# Nanobody replacements against a Methylobacterium YARHG domain-containing protein

Target sequence: MAAAASIVLAGTLPALAQSCDELWYQRNLIYKEAGYCFKTANAIRSFGNAGCRFDNQADVPLSARDRAEVDSIRSMERSMRCAP

Starting nanobody, the binder (both chains numbered sequentially): QVQLVESGGGLVQAGDSLRVSCAGSGFTGPIYKMGWFRQAPGKEREFVASILGEGFTKYADSVRGRFTISRDNAESMMYLQMNSLKPEDTAVYYCAAAERLRVSGNPPELYEYWGQGTQVTVSS

This is the structural model for those sequences.
């Protein structure tokens, strides 16, 4: 019952979680909280640069947890063929 | 110690509006996702709304268009504005927070921290 229900619900999960816009937002929220100074108009519009500290993404001090989350989100973006 | 405390519940009539609030404290790092859940007597706890950061929101179909989630990170507050209330909205409303981001669904097990709940009762 539960296994069959899970299989049936798999058709609805992509609609809830598979938006490239949501993945993009999630990844950049991590960088915003870590103090990254965004360069693109979309990111600046969504998050702003008030109080940002790091101009280079490589210099942003991500915790091990945050780094793992970013890697997971990037993997999902690749599997969904989201724009780079 | 992380604490979430809901407030603002009460007894209202159908068609009324009510705003419930969630005050957070004790966080040691950023909280990326917060949400509201509700539980009516004899039912399972159900998702109501979630917010990522201050801007990316999702709603259960049963409340879309009537309820609005918002967050004020400067005040460590989250709000749920509930308009056009119906008797079926009667429930205990819980706020929840997650330090980890998830892309699929809003099941309760994704949320690490929970408040005690606030009762909302809507009479006909």
């Amino acid at each position: 019952m539960a296994a069959a229900a899970s299989i049936v619900l798999a058709g609805t999960l992509p609609a809830l979680a598979q938006s490239c816009d949501e993945l993009w937002y999630q990844r950049n929220l991590i960088y915003k909280e870590a103090g990254y100074c965004f360069k693109t108009a979309n990111a600046i519009r969504s998050f702003g640069n008030a109080g940002c500290r790091f101009d280079n993404q490589a210099d942003v001090p991500l915790s091990a947890r945050d780094r793992a989350e970013v890697d997971s989100i990037r993997s999902m973006e690749r599997s969904m063929r989201c724009a780079p | 110690q992380v604490q979430l405390v809901e407030s603002g519940g009460g007894l209202v009539q159908a068609g009324d509006s009510l705003r419930v609030s969630c005050a957070g404290s004790g966080f040691t790092g950023p909280i990326y996702k917060m949400g509201w859940f509700r539980q009516a007597p004899g039912k399972e706890r159900e998702f109501v709304a979630s917010i990522l950061g201050e801007g990316f929101t999702k709603y259960a179909d049963s409340v879309r268009g009537r309820f609005t989630i918002s967050r004020d990170n400067a005040e460590s507050m989250m709000y749920l504005q509930m308009n056009s209330l119906k008797p079926e909205d009667t429930a205990v409303y819980y706020c929840a927070a997650a330090e980890r981001l998830r892309v699929s669904g809003n099941p309760p097990e994704l949320y690490e921290y929970w408040g005690q709940g606030t009762q909302v009762t809507v009479s006909s």

All structures and changes in binding described here are computational predictions, not measurements.

## CDR1 and CDR2 against the target's helices

Each variant is made from, and compared with, the best design so far, called the template. The binder's Y32, in CDR1, rests against target L29, I30 and E33. In which direction does Y32K shift predicted affinity?

In neither, so the template stays. The lysine forms a salt bridge with E33 and keeps L29 but loses I30, while binder K33 pairs with target E22. The new charge pairs may just offset the lost ring.

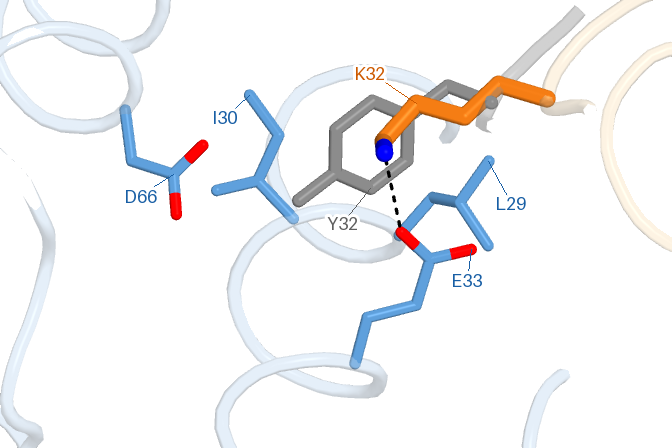
Y32K near target L29, I30, E33 and D66, with the old side chain gray, the new one orange and target residues blue. Only one of the repeated predictions is pictured each time, with dashes for its possible hydrogen bonds; the description keeps to bonds found in a majority of the models.

The binder's G53, in CDR2, only grazes target L29. If we swap in G53L, does the modelled hold change?

Yes, it weakens. No reliable binding pose emerges, so any explanation is tentative: the loop may need glycine's flexibility or lack room for leucine.

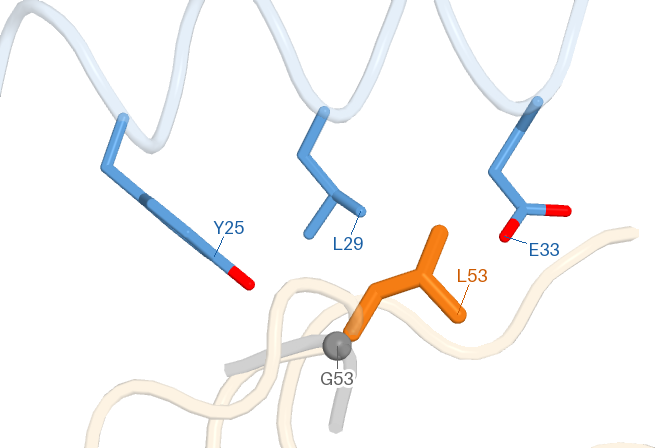
G53L laid onto the template's pose, near target Y25, L29 and E33.

Next door, binder L52 lies against target Y25 and Q26. Is it correct to say that L52I outperforms the template in predicted binding?

No, the two are on par. Isoleucine keeps both contacts and adds target E22, while binder L101 reaches target E69. Either hydrophobic shape seems to serve here.

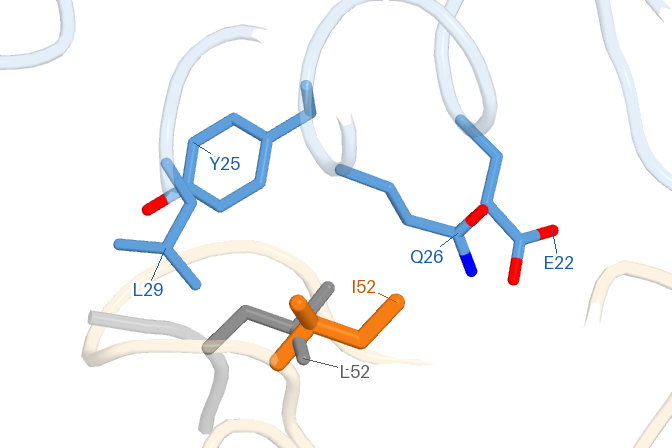
L52I beside target E22, Y25, Q26 and L29.

## Side chains across the binding face

In CDR3, binder V103 touches target L23. Is V103L likely to gain or lose affinity?

Predicted affinity holds about level. The leucine sits against target S72, I73 and M76 instead of L23, and its backbone hydrogen-bonds to Q18. One partly greasy contact surface is apparently traded for another of similar value.

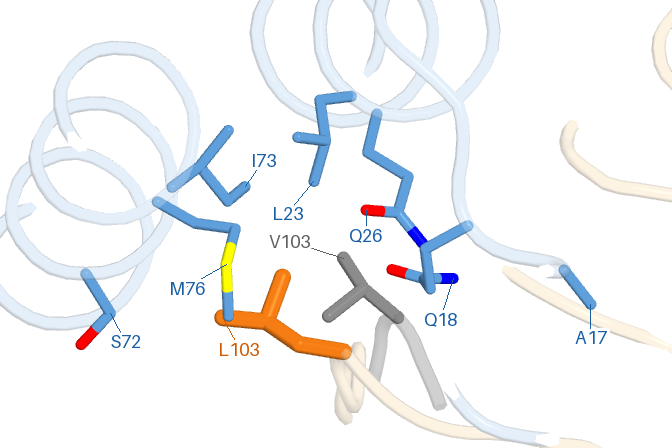
V103L among target Q18, L23, S72, I73 and M76.

The ring of binder F56, in CDR2, covers target D21, E22 and Y25. Which way does F56E move predicted affinity?

Downward, and the model cannot place the binder with confidence. Glutamate removes the ring and brings negative charge toward two acidic residues; either could hurt.

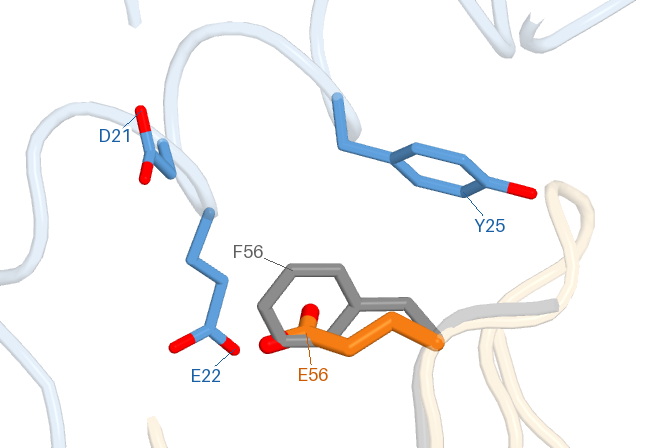
F56E laid onto the template's pose, facing target D21, E22 and Y25.

Does F56S, which puts a small, neutral side chain on that same D21, E22 and Y25 patch, alter the modelled grip?

Yes, the grip loosens, again without a dependable pose. Serine carries no charge, so repulsion cannot be the whole story at this position. Loss of the ring's packing is the likelier common cause.

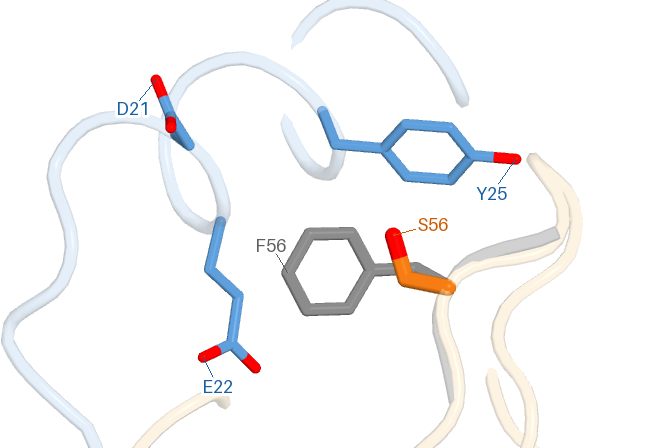
F56S overlaid on the template's pose at target D21, E22 and Y25.

Binder R100, in CDR3, lies against target R65. Would it be fair to expect R100K to bind better than the template?

No, it is predicted to underperform, and its pose is uncertain. Lysine preserves the charge, which suggests that arginine's reach or flat guanidinium group matters. Such groups can stack on each other despite their like charges.

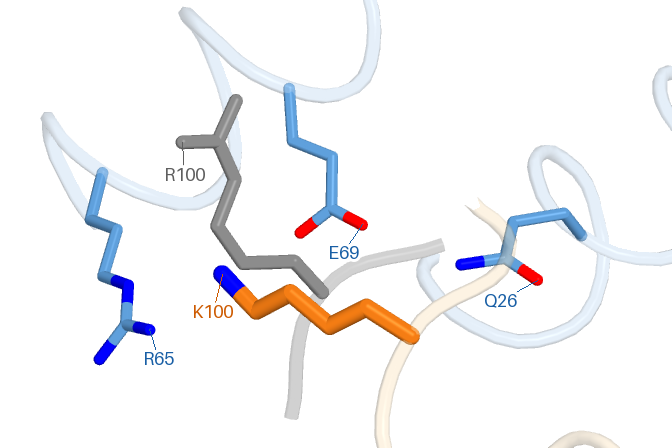
R100K near target Q26, R65 and E69.

Binder P30, in CDR1, contacts target E33. Should we expect P30R to gain or lose affinity?

Probably neither. The arginine keeps E33 and forms a salt bridge with target D66. Binder K33 and S104 pick up polar contacts with target E22, while binder Y32 slips off E33. Exposed charge pairs often bring little, since they compete with water.

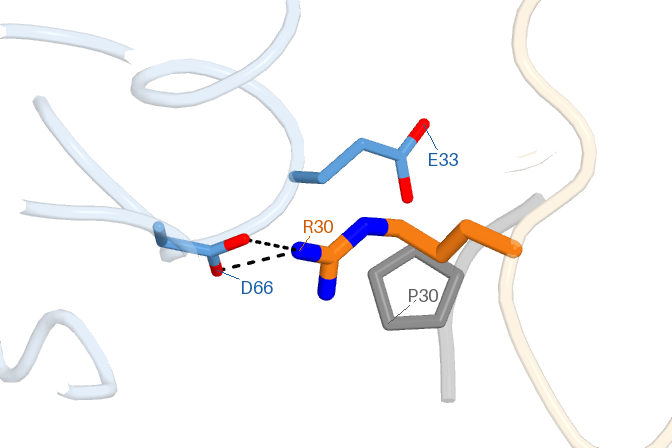
P30R with target E33 and D66.

Where does predicted affinity go with R100Y, which replaces the binder arginine resting on target R65 with an aromatic ring?

It drops, and no trustworthy pose is found. Neither lysine's charge nor tyrosine's flat face is enough alone, so the site may need arginine's combination of the two.

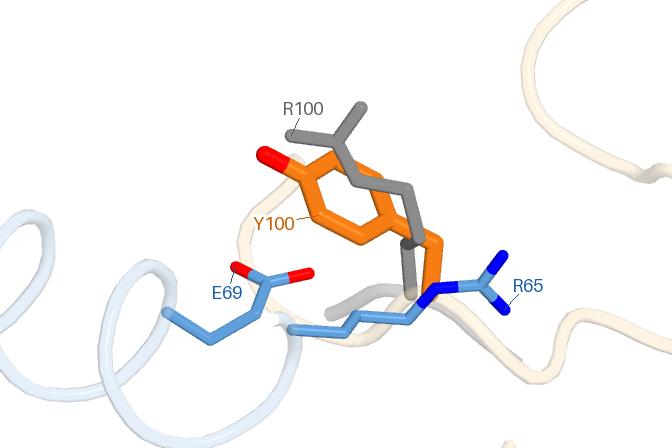
R100Y superposed on the template's pose, near target R65 and E69.

If F56A trims the binder's ring over target D21, E22 and Y25 to a methyl group, does the computed hold differ?

Yes, it is weaker, with no convincing pose. Acidic, polar and small nonpolar replacements all do worse, which points to a need for phenylalanine's broad surface.

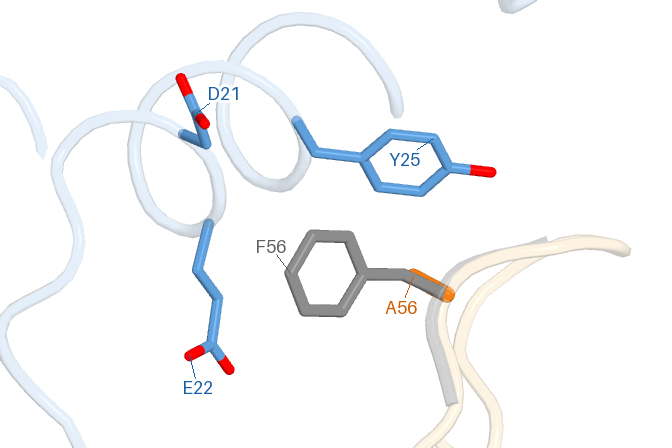
F56A placed in the template's pose, opposite target D21, E22 and Y25.

Binder E54, in CDR2, just brushes target Y25. Is E54Y predicted to beat the template?

No, it falls short, and the model settles on no clear pose. So slight an original contact does not explain the loss; an effect on the loop's shape is one possibility.

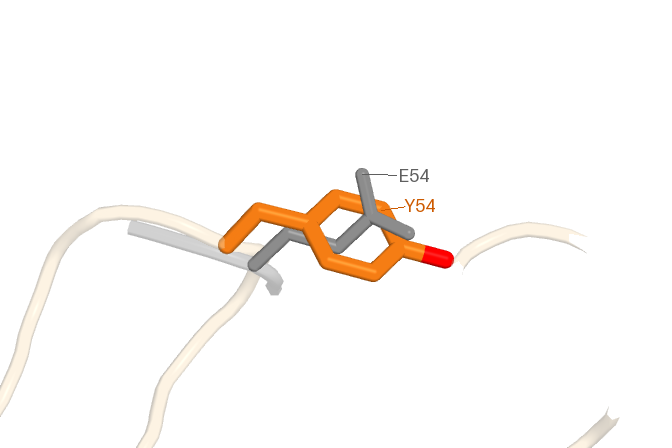
E54Y laid onto the template's pose, with no target residue close enough to draw.

## Along the CDR3 loop

Binder S104 has no steady contact with the target. Is a gain or a loss of affinity likely from S104E?

Neither is predicted. The glutamate merely skims target L16 and Q18, and binder L52 adds a contact with target E22. The new charge seems to find no partner.

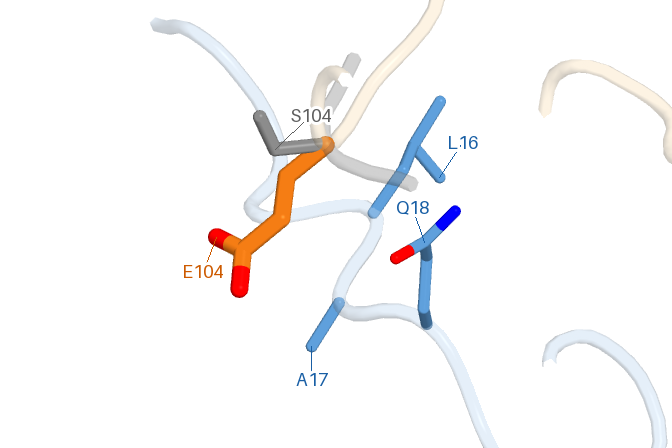
S104E beside target L16, A17 and Q18.

Binder P108 likewise makes no lasting target contact. In which direction does P108A shift predicted affinity?

Upward, by a large margin, and this variant becomes the template. The alanine makes no steady contact either. Elsewhere, however, binder K33 forms a salt bridge with target E22, binder L52 reaches target L29, and binder L110 settles against target Q18. Proline restricts the backbone, so removing it plausibly lets CDR3 and its neighbors seat better. The K33 bridge alone is an unlikely cause, having appeared earlier without a gain.

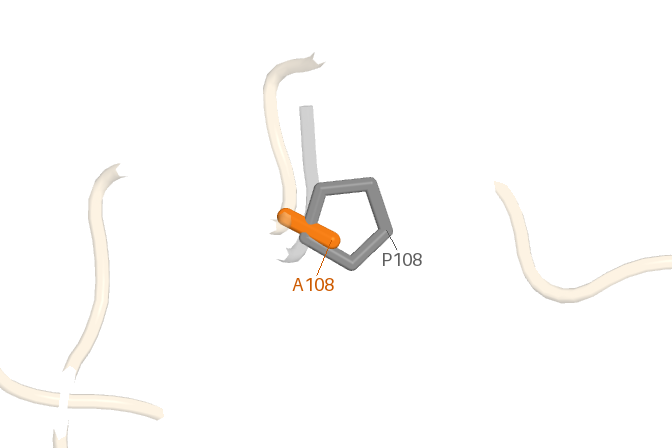
P108A with the old binder laid onto the new pose and no target residue close enough to draw.

In the new template, binder G105 lightly touches target A17. Does swapping in G105S change the modelled hold?

Not really. Serine only grazes target P14 and A17, so this edge position seems to accept a small side chain without profiting from it.

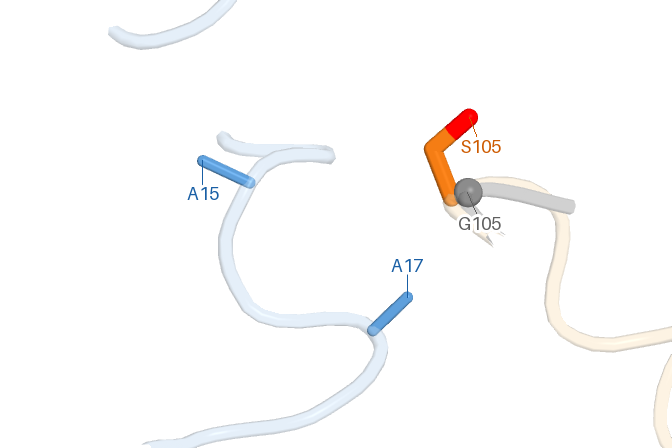
G105S near target A15 and A17.

Binder L101 nestles against target Q26 and I30, and its backbone now hydrogen-bonds to Q26 and E69. Is it correct to expect L101I to outperform the template?

No, its predicted binding is far worse. Isoleucine still touches Q26 and I30 and adds I73, but both backbone bonds disappear. So do the backbone bond from binder R102 to target Q26 and the packing of binder Y32 on target E33 and binder L52 on target L29. Branching next to the backbone probably distorts the loop, unsettling the wider interface.

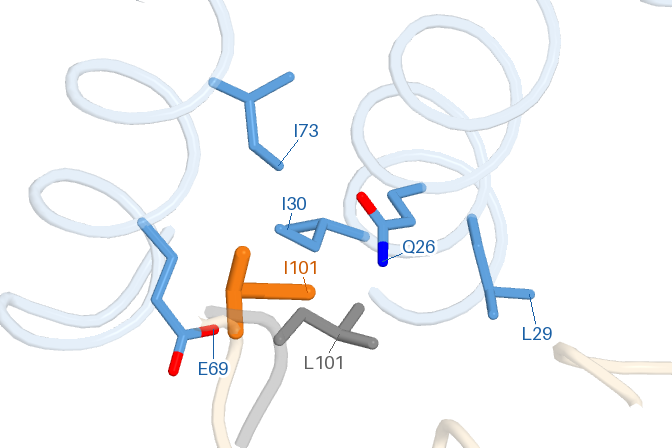
L101I among target Q26, L29, I30, E69 and I73.

Binder S104 now hydrogen-bonds to target Q18 through its backbone. Is S104A likely to raise or lower affinity?

The prediction is about unchanged. Alanine makes the same backbone bond, so serine's hydroxyl appears dispensable.

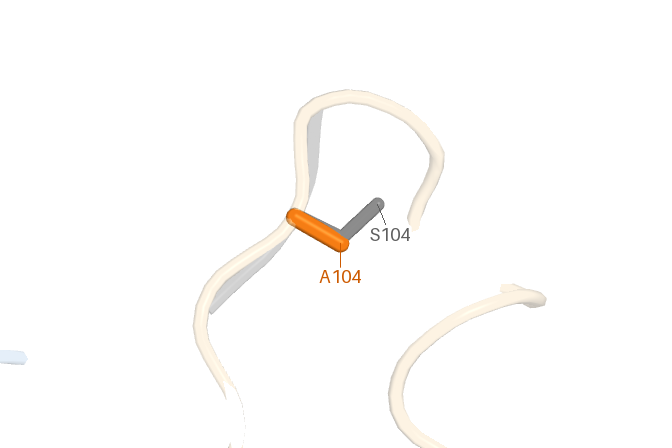
S104A, with no target residue near enough to be shown.

## The helix spanning target D21 to E33

Binder L52 lies across target Y25, Q26 and L29 in the template. Which way does L52E push predicted affinity?

Sharply downward. Glutamate keeps Y25 and Q26, even hydrogen-bonding to the latter, but loses L29 and sits close to the like charge of target E22. Binder L101 and R102 also lose their backbone bonds to target Q26, and L101 its bond to E69. Given that isoleucine was tolerated earlier, the likely trouble is negative charge in a hydrophobic spot beside an acid.

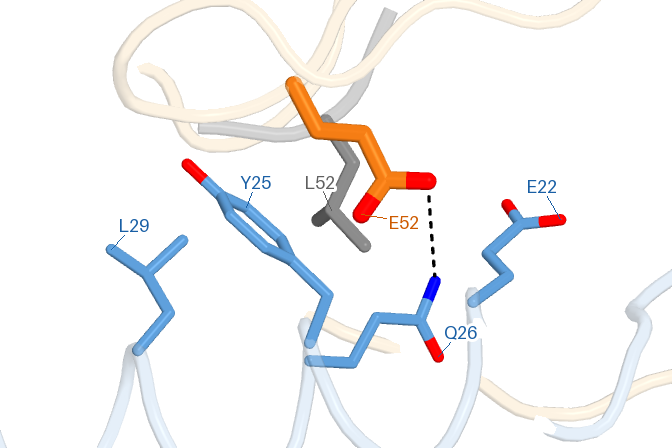
L52E next to target E22, Y25, Q26 and L29.

Binder F56 still covers target D21, E22 and Y25. If F56E is made on this template, which carries A108, does the modelled grip change?

Yes, it is far weaker, with no reliable pose. The CDR3 replacement evidently does not relieve the dependence on this ring.

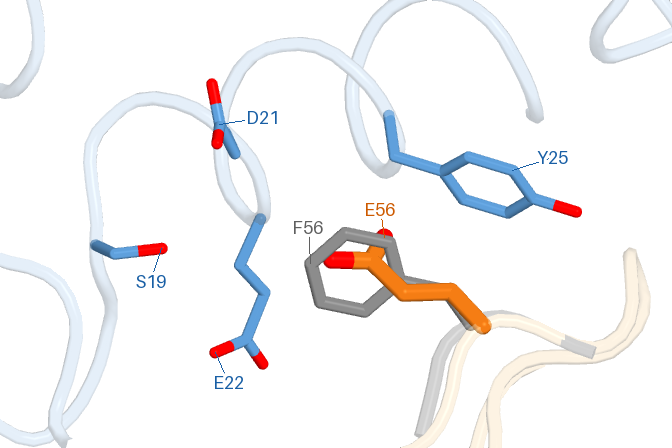
F56E laid onto the template's pose, near target S19, D21, E22 and Y25.

Binder Y32 now touches target L29 and E33, but not I30. Is Y32K predicted to outperform this template?

Yes, and it becomes the template. The lysine gives up L29, lies along E33 and forms a salt bridge with it, although binder L101 loses its backbone bonds to target Q26 and E69. The same replacement was neutral in the starting design. Perhaps the tyrosine, already off I30, now has less packing to surrender, so the charge pair yields a net gain.

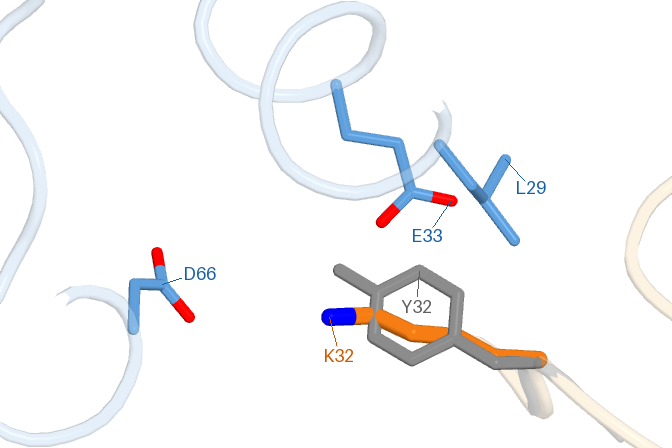
Y32K near target L29, E33 and D66.

## The interface as a whole

The best design carries Y32K/P108A. It has a confidently modelled interface and is predicted to bind far better than the start.

Final sequence: QVQLVESGGGLVQAGDSLRVSCAGSGFTGPIKKMGWFRQAPGKEREFVASILGEGFTKYADSVRGRFTISRDNAESMMYLQMNSLKPEDTAVYYCAAAERLRVSGNPAELYEYWGQGTQVTVSS

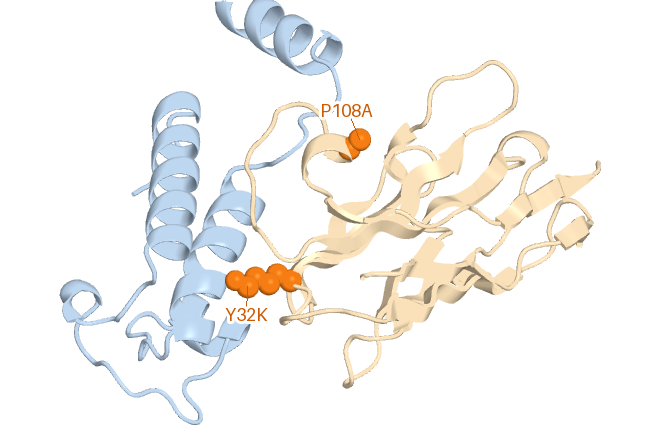
The final complex, with the target pale blue, the binder pale orange and the side chains that differ from the start as orange spheres.

The predictions favor a binder that combines hydrophobic packing on the target's D21 to E33 helix with positive charges facing its acids. Binder position 56 wants a broad ring over target D21, E22 and Y25, position 52 an aliphatic side chain on Y25 and Q26, and position 101 a leucine against Q26 and I30. Around these, binder K32 pairs with target E33, and binder K33 and K58 with target E22. Position 100 favors arginine, which in the final model lies against target R65 and forms salt bridges with D66 and E69.

In CDR3, the models prefer alanine to proline at 108, with backbone bonds from binder R102 to target Q18 and Q26 and from binder S104 to Q18. Valine or leucine suits binder 103, by target S72, I73 and M76, while binder positions 30, 104 and 105 tolerate the replacements tried.

The predictions argue against acids at binder 52 or 56, small side chains at 56, leucine at 53, tyrosine at 54, and even the conservative-looking R100K and L101I.